# Nanobody substitutions at the surface of HicB

The nanobody covered a patch of strands, adjoining loops and one helix face on HicB, a pilus assembly protein from Mycobacteriaceae. This surface combined exposed backbone with nonpolar and charged side chains. All structures and binding effects described here were computed, and none was measured.

Target sequence: MPADSVLRMAENYTYRVQWSSSLNRYTAHCLEINGLLATAPTAQEALALAEKEVDKYLRENEEVFASEPPKALTEHNFSGRFMVRTSRALHAKLMTEATEQRVSFNQWVVQKLADQKPSLDW

Starting nanobody: DVQLVESGGGLVQPGGSLRLSCAASGFTISDYFMSWFRQAPGKEREFIGAIVGDGGNTYYAVSEKGRFTISRDNSKNTLYLQMNSLRPEDTAVYYCAANKRLVIYKNGYGYDYWGQGTLVTVSS

This is the structural model for those sequences.
Amino acid sequence: MPADSVLRMAENYTYRVQWSSSLNRYTAHCLEINGLLATAPTAQEALALAEKEVDKYLRENEEVFASEPPKALTEHNFSGRFMVRTSRALHAKLMTEATEQRVSFNQWVVQKLADQKPSLDW
Amino acid sequence: DVQLVESGGGLVQPGGSLRLSCAASGFTISDYFMSWFRQAPGKEREFIGAIVGDGGNTYYAVSEKGRFTISRDNSKNTLYLQMNSLRPEDTAVYYCAANKRLVIYKNGYGYDYWGQGTLVTVSS
């Protein structure tokens, strides 16, 4: 049962495909599997290679993944609600800022989280 | 039959430079995705960068920040790693590796051939 589930996970995973000027090729990587990057002359080929290699990786490590395979991002039921634990000082700062801005605490925190630009480098 | 042999390791001062070589036999390096890895004592193996097939395009891990340069000489069937501005944290055993697939695995999974490694020590 778990082995069959693992064998199908690559099809359900999320892949990022983009052009790499340094490689002069398209790259594709799986968001659920860290540390794998496939390359090819076209985006379609890069994606196909990434999916194939993820499937191979999961099969060759079946005993490790059989009980706890990486869960596909699309299998998560995101409610939009989560708990954050912070320092007392940061909590007070955010509350003060929200009051000054005349917005709810939740609204202010969401704005702060959305303003931070992540690094997307591989 | 296939062999990768690294050389050029040694002791170097912080801020110094070193050039590593990887001589390949039993296959043609331009047909492979040639890579450099390193492993410091007690740490996991770390991907440094790679050079791709016939075009010679290179790809580097972000952590290198332009200090390392990968090149090759197809006539000598040899891969090179030029390391500049060396720091004590660069102390590691350096490995070359080859894979026929056009896939980078940061932990080295699935590479076809590996060298024995050459030690680089960066210390005053």

Residues were numbered sequentially along each chain, not by an antibody scheme. Every substitution was in the nanobody, and each mutant was compared with the baseline, the best design up to that point.

## CDR3 against the target helix

V103W enlarged a CDR3 valine that sat among the target's L36, A38, L49 and E53. The mutant was predicted to bind worse. It could not be placed reliably, but tryptophan was probably too large for the space between strand and helix.

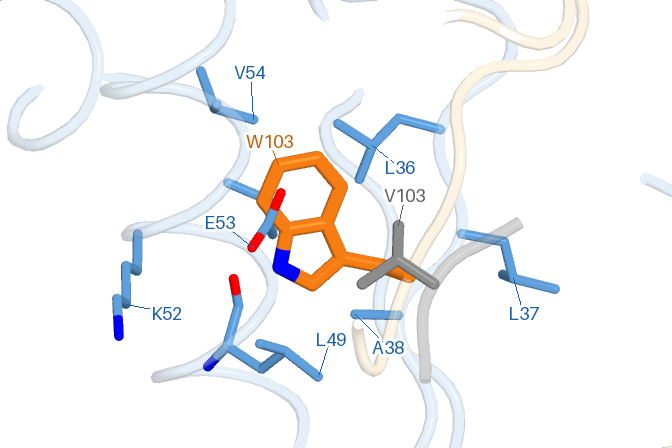
V103W laid onto the baseline pose near target L36, A38, L49 and E53, with the old side chain gray, the new one orange and target residues blue. Here and below, any dashes link polar atoms that lie close in one sampled model; the text goes by what most predictions agree on, which may be fewer bonds.

R101A/Y105Q replaced an arginine that formed a salt bridge with target E53 while lying near the like-charged K56, and a tyrosine that touched target L36 and hydrogen-bonded to E53. The pair came out behind in the prediction. Its contacts were unresolved; weaker pairing with E53 was a plausible cause, though neither substitution was isolated.

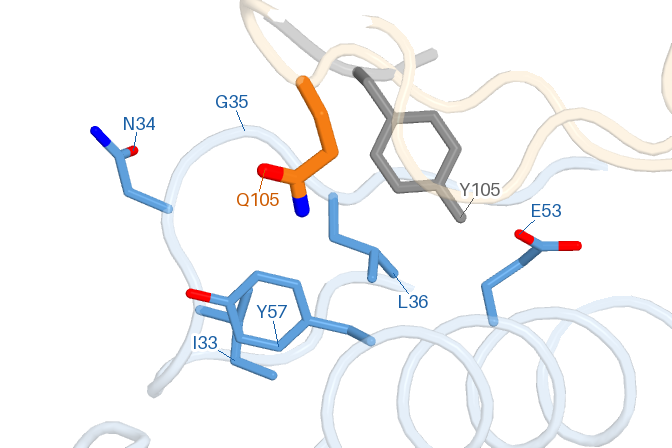
Y105Q with target L36, E53 and Y57.

## CDR2 and CDR3 around the L36–T39 strand

Y59W altered a CDR2 tyrosine resting against target L23, L37 and W122. The substitution was predicted to diminish binding. No dependable arrangement emerged, and the wider ring may have fitted poorly among these neighbours.

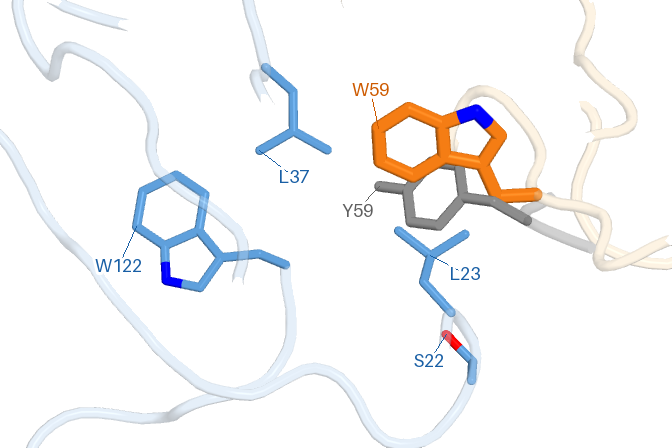
Y59W with target S22, L23, L37 and W122.

V103L/Y109N changed the valine between target L36, A38, L49 and E53, along with a CDR3 tyrosine that lay against target Y57 and E60 and hydrogen-bonded to the latter. This mutant was expected to be a weaker binder. Its placement was uncertain, although the longer leucine might have crowded the valine's site.

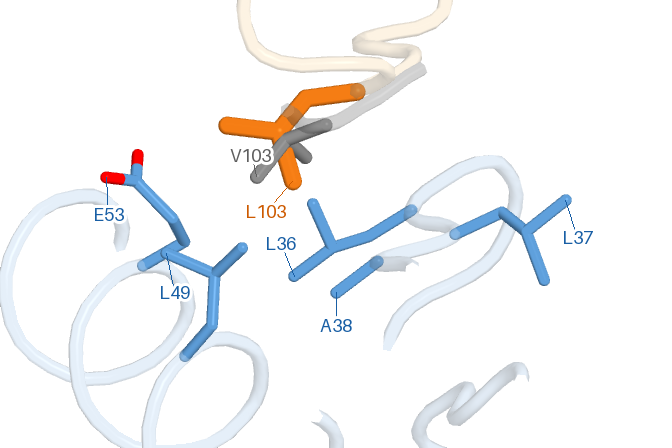
V103L with target L36, A38, L49 and E53.

In T58V/I104W, the original CDR2 threonine only grazed target S22 and L23. The CDR3 isoleucine contacted target L37 and W122 and paired its backbone with that of L37. The mutant came out behind in the prediction. With no settled geometry to inspect, excess bulk at 104 was only a possible explanation.

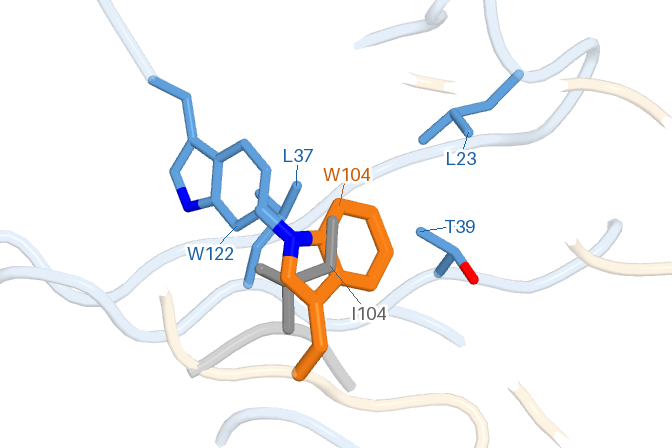
I104W with target L23, L37, T39 and W122.

## The surface around L23, R25 and T39

V52L/L102F lengthened a CDR2 valine that scarcely reached target L23 and replaced a CDR3 leucine whose backbone hydrogen-bonded to target T39. The pair was predicted to boost binding and became the baseline. L52 now lay against target L23 and R25, F102 kept the backbone bonds, and the binder's Y109 gained a hydrogen bond to target N61. Leucine's longer reach may have helped, but the two contributions were not separated.

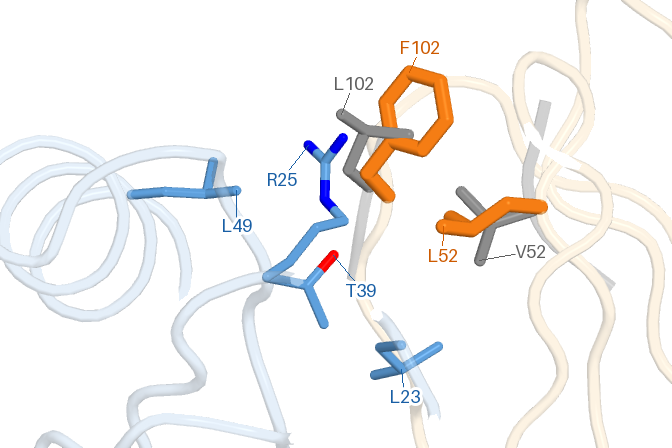
V52L and L102F with target L23, R25, T39 and L49.

N57L/F102L removed a CDR2 asparagine that touched target L23 and hydrogen-bonded to the backbone of S22, and restored leucine opposite target T39. The mutant was predicted to bind far worse. Its pose was undetermined. A leucine side chain cannot make asparagine's hydrogen bond, which may account for part of the loss.

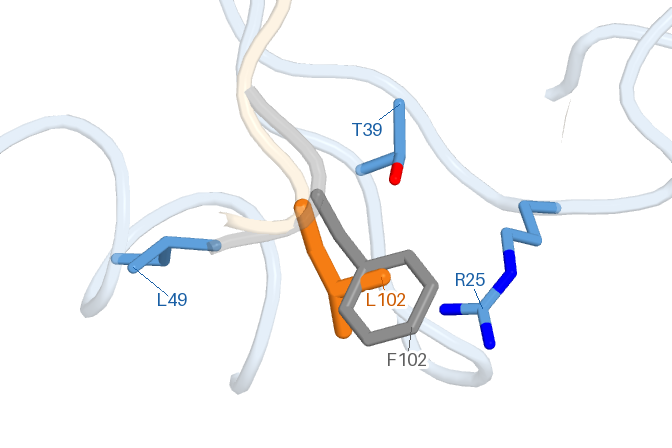
F102L with target R25, T39 and L49.

Y59G deleted the ring that met target L23, L37 and W122. A weaker binder was predicted. Glycine made only glancing contact with target S22 and L23, suggesting that tyrosine covered a nonpolar patch that glycine could not reach and tryptophan fitted less well.

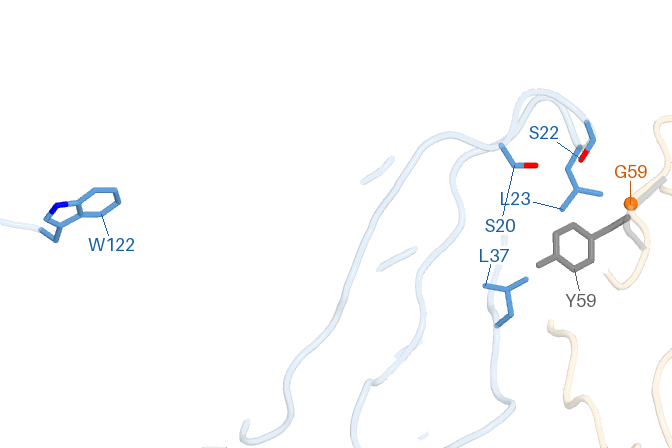
Y59G with target S22, L23, L37 and W122.

## The helix face and neighbouring strands

Y109N, this time alone, replaced the tyrosine that leaned on target Y57 and hydrogen-bonded to E60 and N61. It came out ahead in the prediction and was carried forward. N109 had no persistent target contact, while the binder's Y105 gained packing against target E53 and its V103 lost contact with target L36. These contacts did not clearly explain the gain, though CDR3 may have settled differently. The result pointed to V103L as the liability in V103L/Y109N, albeit on a different baseline.

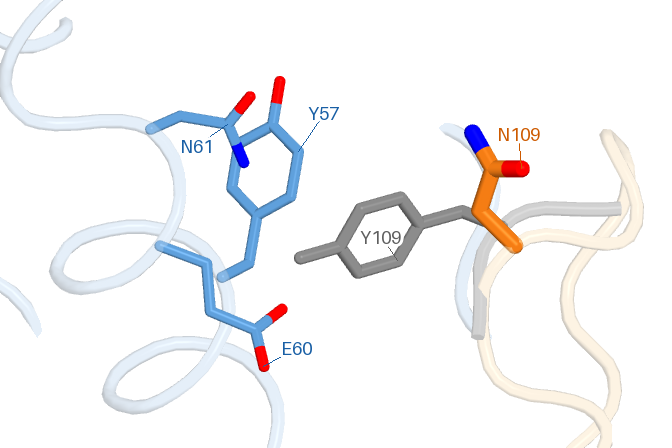
Y109N with target Y57, E60 and N61.

L52M/R101D exchanged the leucine touching target L23 and R25 and reversed the charge of the residue paired with target E53. This mutant fell far behind in the prediction. M52 kept the same neighbours, but D101 put a negative charge beside E53. Hydrogen bonds were also lost from the binder's T58 to target S22, and from its Y59 and K106 to target W122. Repulsion seemed the likelier cause, although methionine could not be cleared.

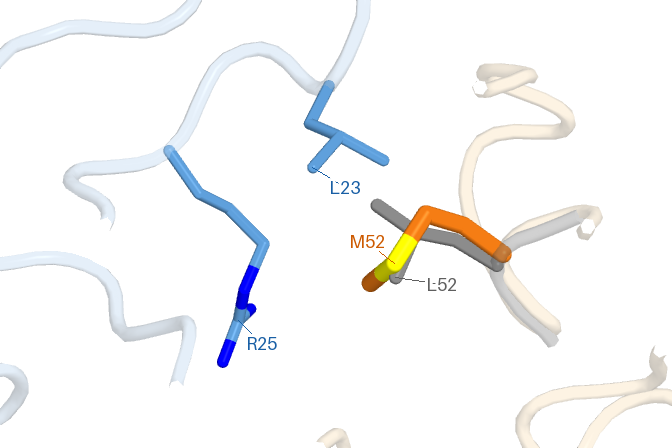
L52M with target L23 and R25.

V103P/Y105L replaced the valine contacting target A38, L49 and E53, and the tyrosine that met target L36 and E53 and hydrogen-bonded to the latter. It was expected to be a much weaker binder. No reliable complex was obtained. Proline may have distorted the backbone running along the target strand, and leucine lacked the hydroxyl for bonding to E53.

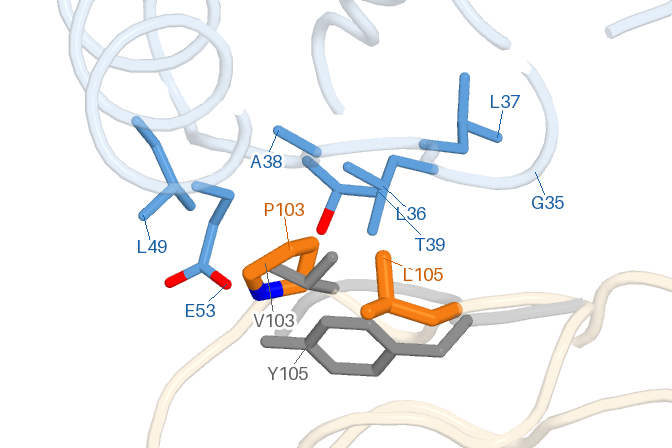
V103P and Y105L laid onto the baseline pose near target L36, A38, L49 and E53.

## CDR3 side chains along the strand edge

I104F put an aromatic ring in place of the isoleucine lying against target L37 and W122. The change was predicted to diminish binding greatly. New contacts could not be assigned, but a rigid ring probably suited this site less well than a compact, branched side chain.

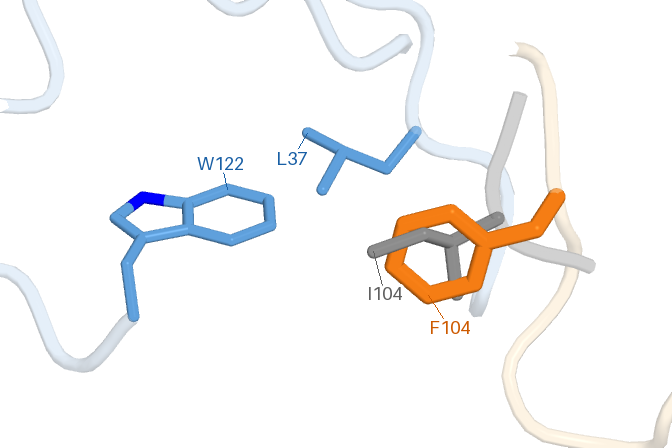
I104F with target L37 and W122.

F102E introduced an acid where phenylalanine had engaged target T39 only through its backbone. The mutant was predicted to bind better and became the baseline. E102 retained those bonds and added a salt bridge with target R25. That pairing apparently outweighed the loss of the binder's F33 contact with target L23 and of hydrogen bonds from its T58 and Y59 to target S22 and W122, respectively.

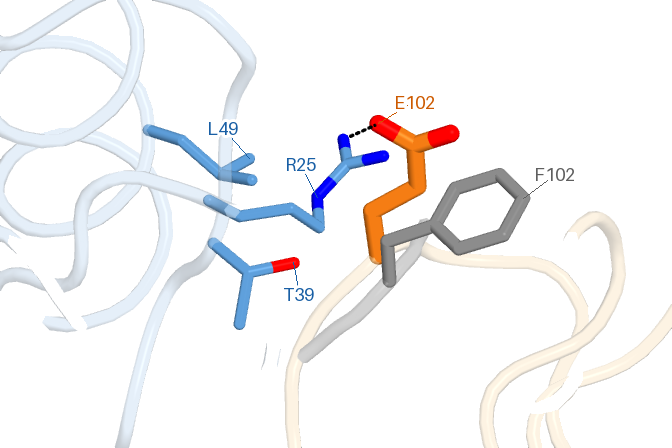
F102E with target R25, T39 and L49.

Y59G/I104E removed the tyrosine touching target L23 and L37 and placed an acid at the isoleucine that also covered L37. The prediction put this mutant far behind. Its binding mode was unclear, but both substitutions plausibly stripped nonpolar cover from the same target leucine.

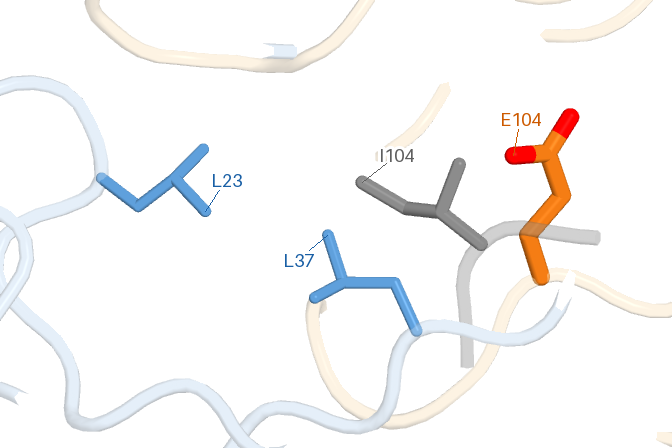
I104E with target L23 and L37.

E102L returned the starting leucine in place of the glutamate that paired with target R25 and bonded through its backbone to T39. It was predicted to bind far worse. The backbone bonds survived, but the R25 salt bridge disappeared. Elsewhere, the binder's R101 regained a salt bridge with target E53, its V103 regained contact with target L36, and its Y105 lost packing against E53. Since glutamate outranked both leucine and phenylalanine, charge probably mattered more here than nonpolar bulk.

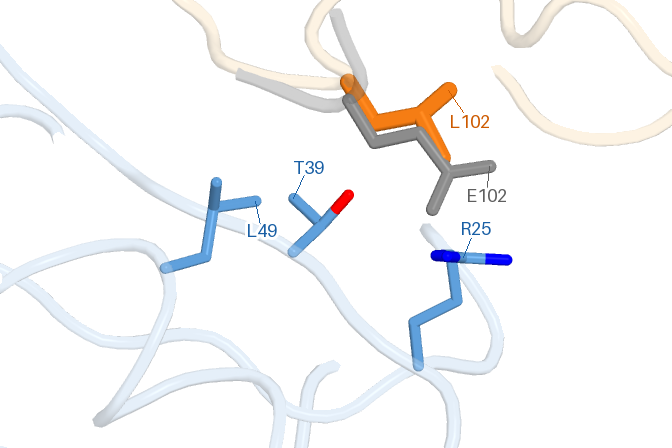
E102L with target R25, T39 and L49.

I104A shortened the isoleucine that met target L37 through both side chain and backbone. A much weaker binder was expected. The model gave no trustworthy placement, but alanine was probably too small to cover L37. Together with the larger and charged replacements, this suggested a need for a closely matched nonpolar shape.

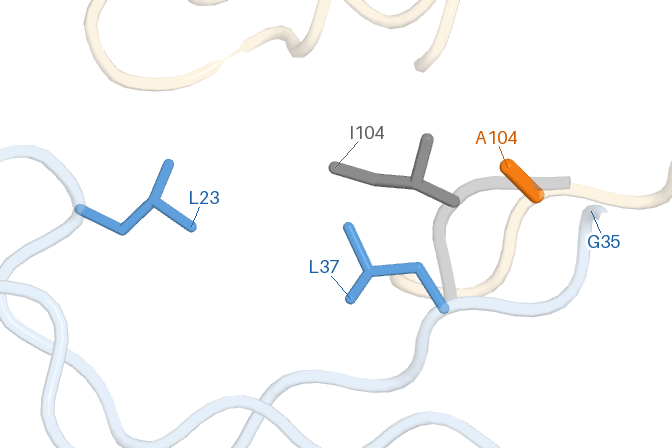
I104A with target L23, G35 and L37.

## The interface as a whole

The best design carried V52L/L102E/Y109N relative to the start. It was predicted to bind far better than the starting nanobody, and its interface was modelled with confidence.

Final nanobody: DVQLVESGGGLVQPGGSLRLSCAASGFTISDYFMSWFRQAPGKEREFIGAILGDGGNTYYAVSEKGRFTISRDNSKNTLYLQMNSLRPEDTAVYYCAANKREVIYKNGNGYDYWGQGTLVTVSS

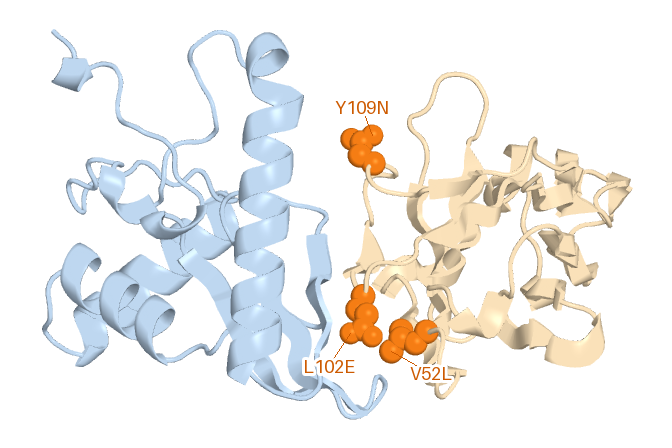
The whole final complex, with the target pale blue, the binder pale orange and side chains that differ from the start as orange spheres.

The predictions favored a CDR3 running along the target strand, with backbone hydrogen bonds from binder positions 102, 104 and 106 to target T39, L37 and G35. Along this stretch they preferred glutamate at 102 for target R25, a small branched valine at 103 between strand and helix, and isoleucine at 104 over target L37. Tyrosine at 105 and arginine at 101 were retained near target E53, though both were varied only in pairs.

In CDR2, the predictions favored tyrosine at 59 across target L23 and L37. Paired substitutions also supported leucine at 52 against target L23 and R25, and asparagine at 57 for the target's S22 backbone. At CDR3 position 109, asparagine was preferred even though tyrosine touched the target more. The predictions argued against added bulk at 103, tryptophan or glycine at 59, and aromatic or very small residues at 104. Less directly, they also disfavored proline at 103 and acids at 101 or 104.